# Nanobody substitutions against a Nitrospina HPt domain-containing protein

The target is an HPt domain-containing protein from Nitrospina.

Target sequence: MNQPNPSPEKIPVLIPKELSPLIPGYLDDRRQDVERMRAFLEQNDFATLKNLAHMIKGSGASYGFEELSYLGEVLETAADNEPEKIKPTLERMVRYLDNVEIEYV

Starting nanobody, numbered sequentially along the chain: QVQLVESGGGLVQAGGSLRLSCAASGSILRPLQPGWYRQAPGKQRELVATILGADFTYYADSVKGRFTISRDNAKNTVYLQMNSLKPEDTAVYYCRHPLLLEDGSYLYWGQGTQVTVSS

All structures and changes in binding described here are computed, not measured.

1. The R30D form is predicted to bind worse than its parent, the starting design. In CDR1, R30 forms a salt bridge with target E67 and lies against target Y70, although the like charge of target R92 is close by. The variant cannot be placed reliably, but aspartate plausibly turns the attraction to E67 into repulsion. The parent stays.

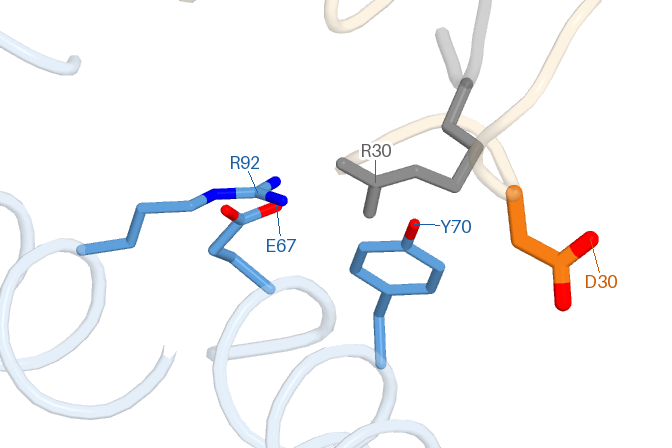
R30D beside target E67, Y70 and R92, with the old side chain gray, the new one orange and target residues blue. The close-ups each come from a single predicted structure, whose polar contacts are dashed; a bond that most other predictions lack is treated as absent in the text.

2. Q33Y+L107I is expected to weaken the complex and is dropped. Q33, in CDR1, rests on the target strand at V13 and L14 and hydrogen-bonds to the L14 backbone, while L107 in CDR3 only grazes target P12. No dependable pose emerges. A rigid ring may be unable to reproduce glutamine's backbone bond, though either substitution could contribute.

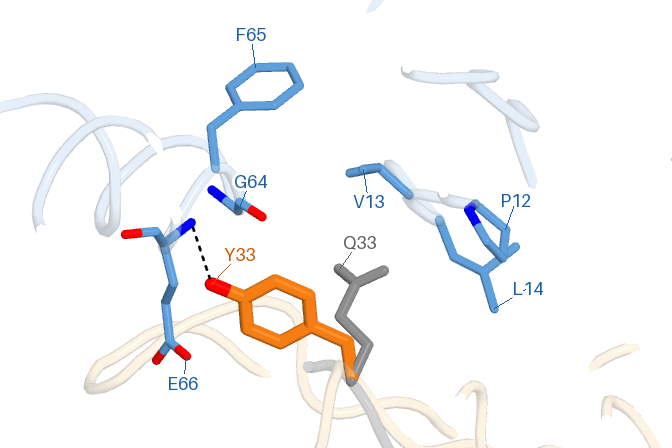
Q33Y with target P12, V13, L14, G64, F65 and E66.

3. With P31I+A54G, predicted binding stays about the same, and the parent is kept. Binder positions 31 (CDR1) and 54 (CDR2) brush target E66 before and after, and G54 also skims target A61. Elsewhere, binder Y106 replaces S105 against target I11, and binder L100 loses target E67 and Y96. The substituted positions seem peripheral enough to accept these uncharged replacements.

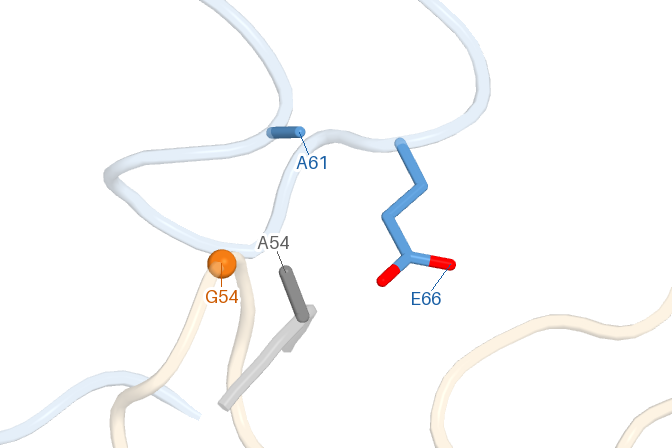
A54G with target A61 and E66.

4. Q33V+E102W hurts modelled binding and is set aside. Valine lacks the amide with which binder Q33 can bond to the target L14 backbone. In CDR3, tryptophan replaces an acid lying loosely near target R92 and R95. Both could cost favorable polar interactions, but the variant's placement is too uncertain to tell.

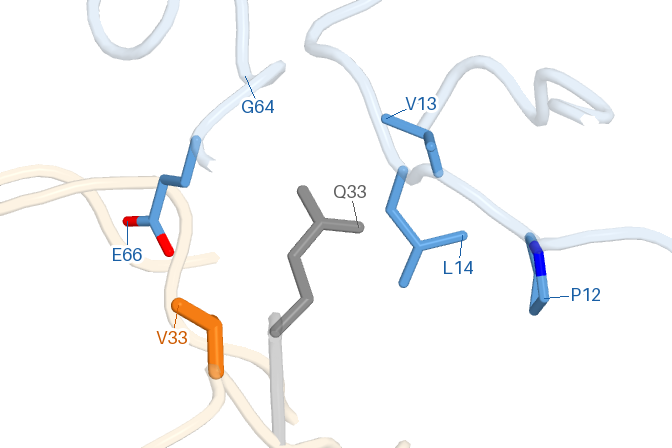
Q33V laid onto the parent's pose, with target P12, V13, L14, G64 and E66.

5. Q33D+Y108L is expected to lower affinity, so the parent stands. Y108 in CDR3 has only a glancing contact with target Q3, which makes position 33 the likelier cause. Aspartate is shorter than glutamine and cannot donate a side-chain hydrogen bond to the target strand. Without a trustworthy pose, this remains an inference.

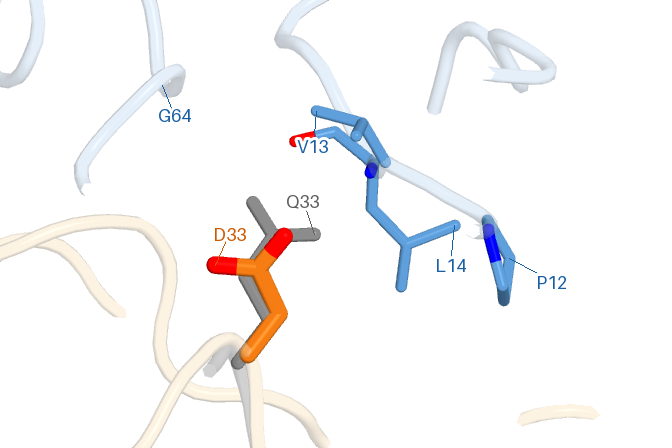
Q33D laid onto the parent's pose, with target P12, V13, L14 and G64.

6. If the binder takes on Q33E+R96F, its engagement is predicted to suffer, and neither substitution is kept. Glutamate preserves glutamine's length but would bring a charge against target V13 and L14. R96 in CDR3 lightly meets target P12 and L14, which might seem to suit phenylalanine. The model finds no settled arrangement, and the two effects cannot be separated.

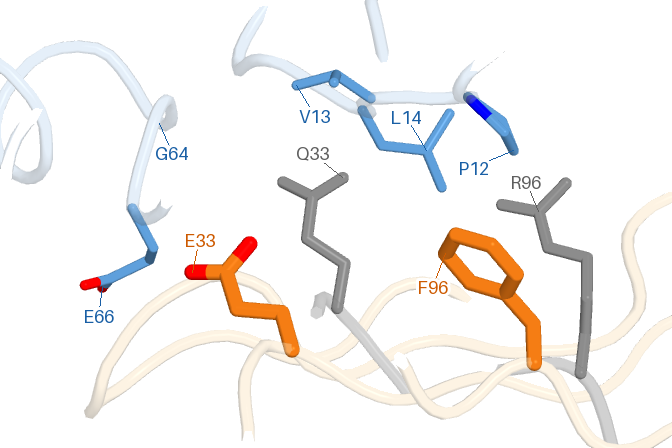
Q33E+R96F with target P12, V13, L14, G64 and E66.

7. The L32N+P98L form performs far better in the prediction and becomes the parent. Position 32 in CDR1 stays at the fringe of target E66 and E67, and position 98 in CDR3 still sits on target P12, so the contacts alone do not explain the gain. Asparagine may suit the acidic surface better, while leucine may fit the nonpolar strand more fully and release proline's backbone constraint.

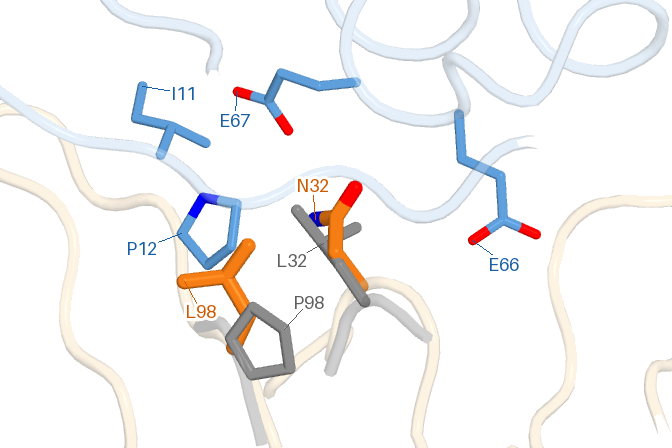
L32N+P98L with target I11, P12, E66 and E67.

8. R30H+L100F is expected to weaken the complex relative to this new parent and is discarded. Binder H30 loses the salt bridge to target E67 and keeps only a faint contact with target Y70. In CDR3, L100 nestles among target I11, E67 and Y96, whereas F100 retains just E67. The flat ring may fit that spot less well than leucine.

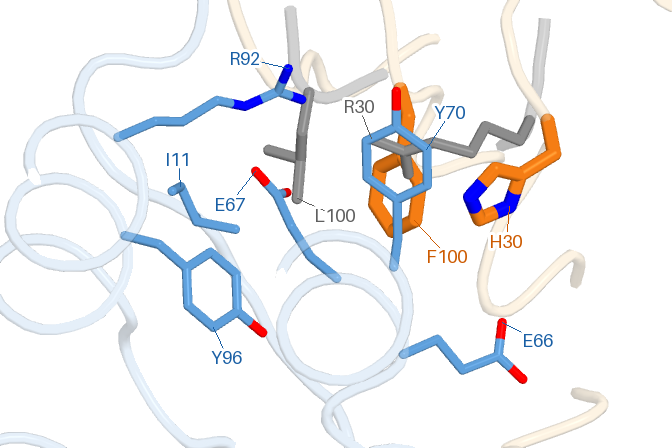
R30H+L100F with target I11, E66, E67, Y70, R92 and Y96.

9. If Q33V+L100H is introduced, predicted binding weakens sharply, so the parent remains. The binder shifts: V33 lies on target P16 without the backbone bond to L14, and H100 moves from leucine's site onto target L14. Binder L52 loses target L14 and P16, and new contacts with target E18, L19 and S62 apparently do not compensate. The original pair probably helps hold the binder in register.

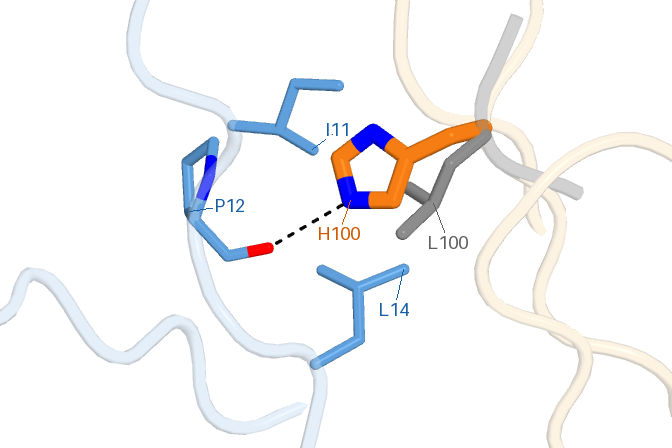
L100H with target I11, P12 and L14, the old binder laid onto the new pose.

10. L100S+L101F hurts computed binding and is not carried forward. Binder S100 hydrogen-bonds to target E67, and the backbone of binder F101 bonds to target R92, which L101 only approached. Leucine's contacts with target I11 and Y96 are gone, however. Hydrogen bonds that compete with water may be poor compensation for nonpolar bulk here.

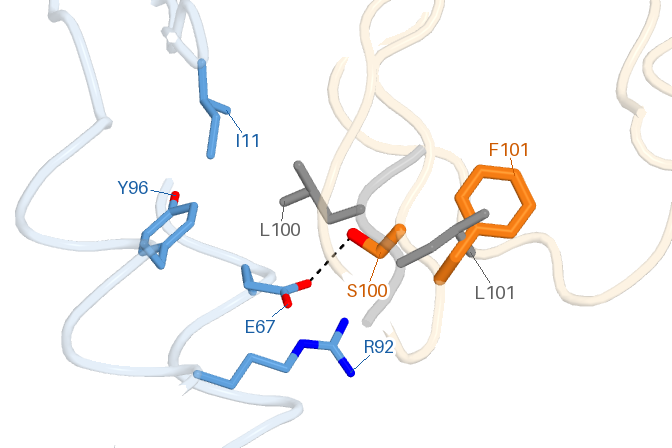
L100S+L101F with target I11, E67, R92 and Y96.

11. Q33Y+A54Y is expected to lower affinity greatly and is dropped. The binder adopts a different pose. Its Y33 leaves target V13 and L14 for I15, P16, L19 and Y63, bonding to the Y63 backbone. Where A54 skimmed target A61 and E66, Y54 meets the target's R30, L52, M55 and S59 and bonds to its D33. These contacts probably reflect displacement by rings the original interface cannot accommodate.

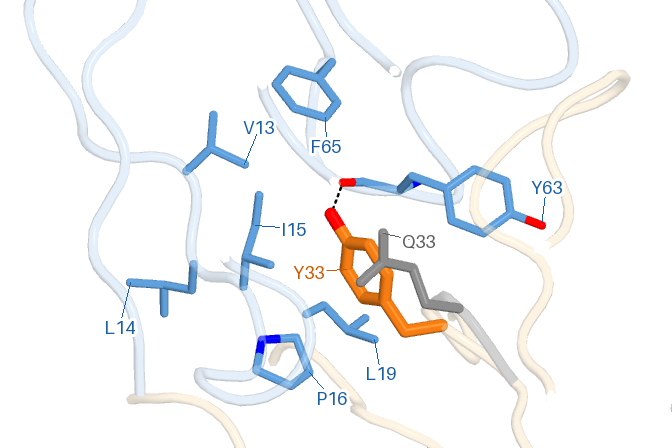
Q33Y with target V13, L14, I15, P16, L19, Y63 and F65, the old binder laid onto the new pose.

12. With P31K, the binder's predicted engagement is severely impaired, and proline stays. P31 grazes target E66, but lysine finds no stable partner despite that nearby acid. The pose shifts, with binder Q33 losing target V13 and binder Y106 gaining target I11. Since isoleucine was tolerated in round 3, on the earlier parent, the trouble may be lysine's charge or length more than the loss of proline.

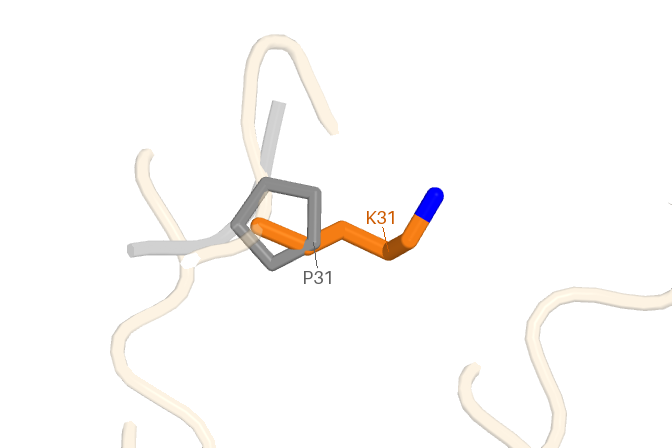
P31K, with no target residue close enough to be drawn.

13. The L52Y+A54L form is predicted to perform far worse than the parent and is rejected. L52 in CDR2 covers a nonpolar patch of target L14, P16 and V105, while A54 sits at the edge of target A61 and E66. The variant has no reliable placement. Both side chains grow, so crowding at either site is a reasonable guess.

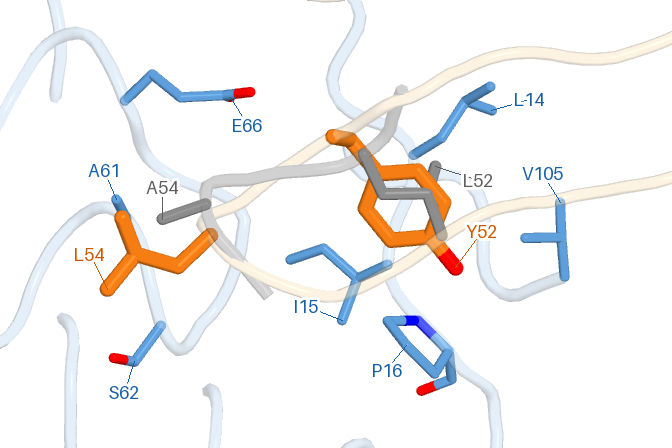
L52Y+A54L with target L14, I15, P16, A61, S62, E66 and V105.

14. G53S+D55G is expected to strengthen the complex and becomes the parent. In CDR2, G53 hardly reached target A61 and E66, whereas serine leans on target Y63 and hydrogen-bonds to the backbone of Y63 and G64. Binder position 55 gives up a marginal contact with target S62. The pose shifts, and binder Q33 loses target V13. The new bonds are an attractive explanation, but glycine's flexibility or the removal of an acid may also help.

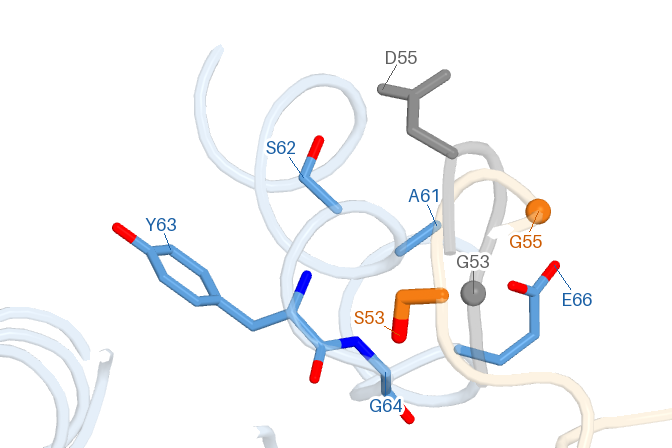
G53S+D55G with target A61, S62, Y63, G64 and E66.

15. If R30Y is introduced, modelled binding stays about the same, and arginine is retained. In this parent, binder R30 contacts target E66 and Y70 and forms salt bridges with target E66 and E73. Tyrosine keeps only the packing against E66, while binder S53 gains a bond to the target S62 backbone. The salt bridges therefore appear replaceable in this pose.

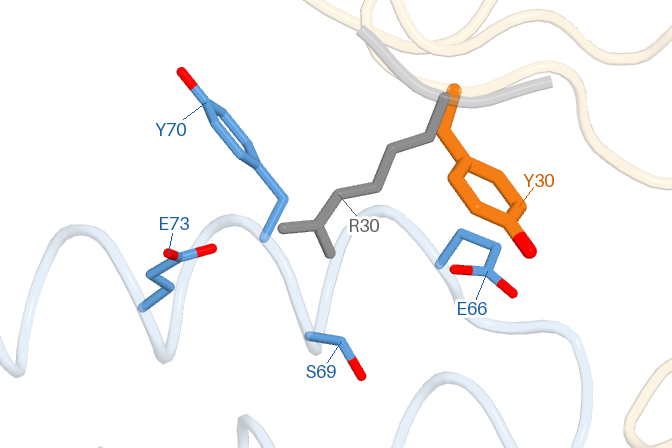
R30Y with target E66, S69, Y70 and E73.

16. Y106M+Y108M hurts predicted binding badly and is discarded. In CDR3, Y106 has no persistent target contact and Y108 only brushes target Q3; neither methionine finds a lasting partner. Yet the pose shifts: binder L29 leaves target Y70, and binder R30 trades its bridges to target E66 and E73 for one to E67, close to target R92. One or both rings may support the loop's shape.

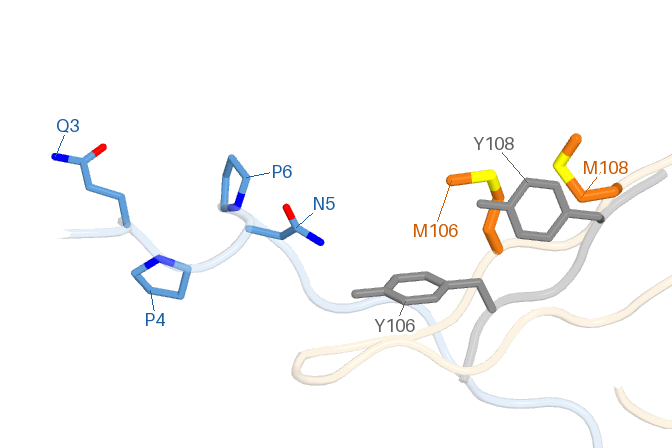
Y106M+Y108M with target Q3, P4, N5 and P6.

17. Y106H is expected to raise affinity and is kept. Histidine makes a light contact with target E9, where tyrosine had no steady partner, and a smaller polar ring could suit that acidic neighbor. Binder S53 also gains a bond to the target S62 backbone, but this appeared in round 15 without a net benefit. The contacts explain the gain only partly.

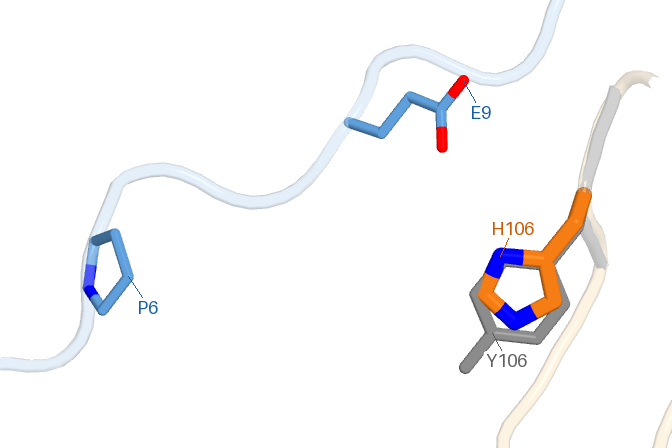
Y106H with target P6 and E9.

The best design is L32N+G53S+D55G+P98L+Y106H. It is predicted to bind far better than the start, with a confidently modelled interface.

Final sequence: QVQLVESGGGLVQAGGSLRLSCAASGSILRPNQPGWYRQAPGKQRELVATILSAGFTYYADSVKGRFTISRDNAKNTVYLQMNSLKPEDTAVYYCRHLLLLEDGSHLYWGQGTQVTVSS

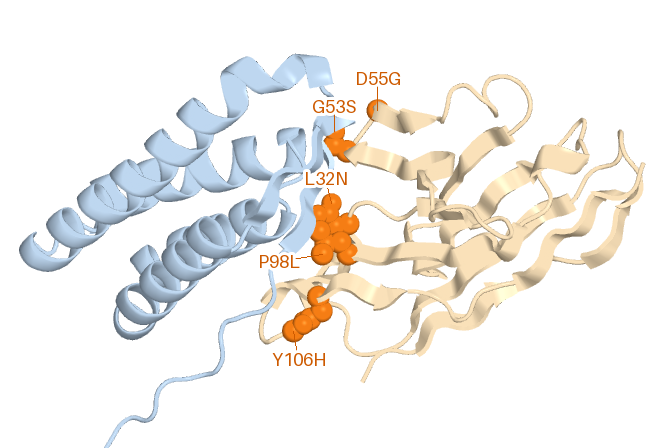
The final complex, target pale blue and binder pale orange, with side chains that differ from the start as orange spheres.

The predictions favor a binder that covers the target's nonpolar strand surface with aliphatic side chains: L98 on target I11 and P12, L107 on target P12, and L52 on target L14, P16 and V105, supported by binder L47, T50, Y58 and R96. Leucine is also preferred at binder position 100, which ends up against target E67 and Y70.

Neutral polar side chains are favored where target backbone is available: binder Q33 bonds to target L14, N32 to target G64, and S53 to target S62. Every replacement of Q33 fares worse, although each comes with a second substitution. Likewise, N32 is supported only together with L98, and S53 with G55. Facing the acidic helix, binder position 30 accepts arginine or tyrosine, and histidine is favored at 106 near target E9.

The predictions argue against aspartate at binder position 30, lysine at 31, enlarging 52 and 54 together, and replacing both rings at 106 and 108 with methionine, however little those rings appear to touch the target.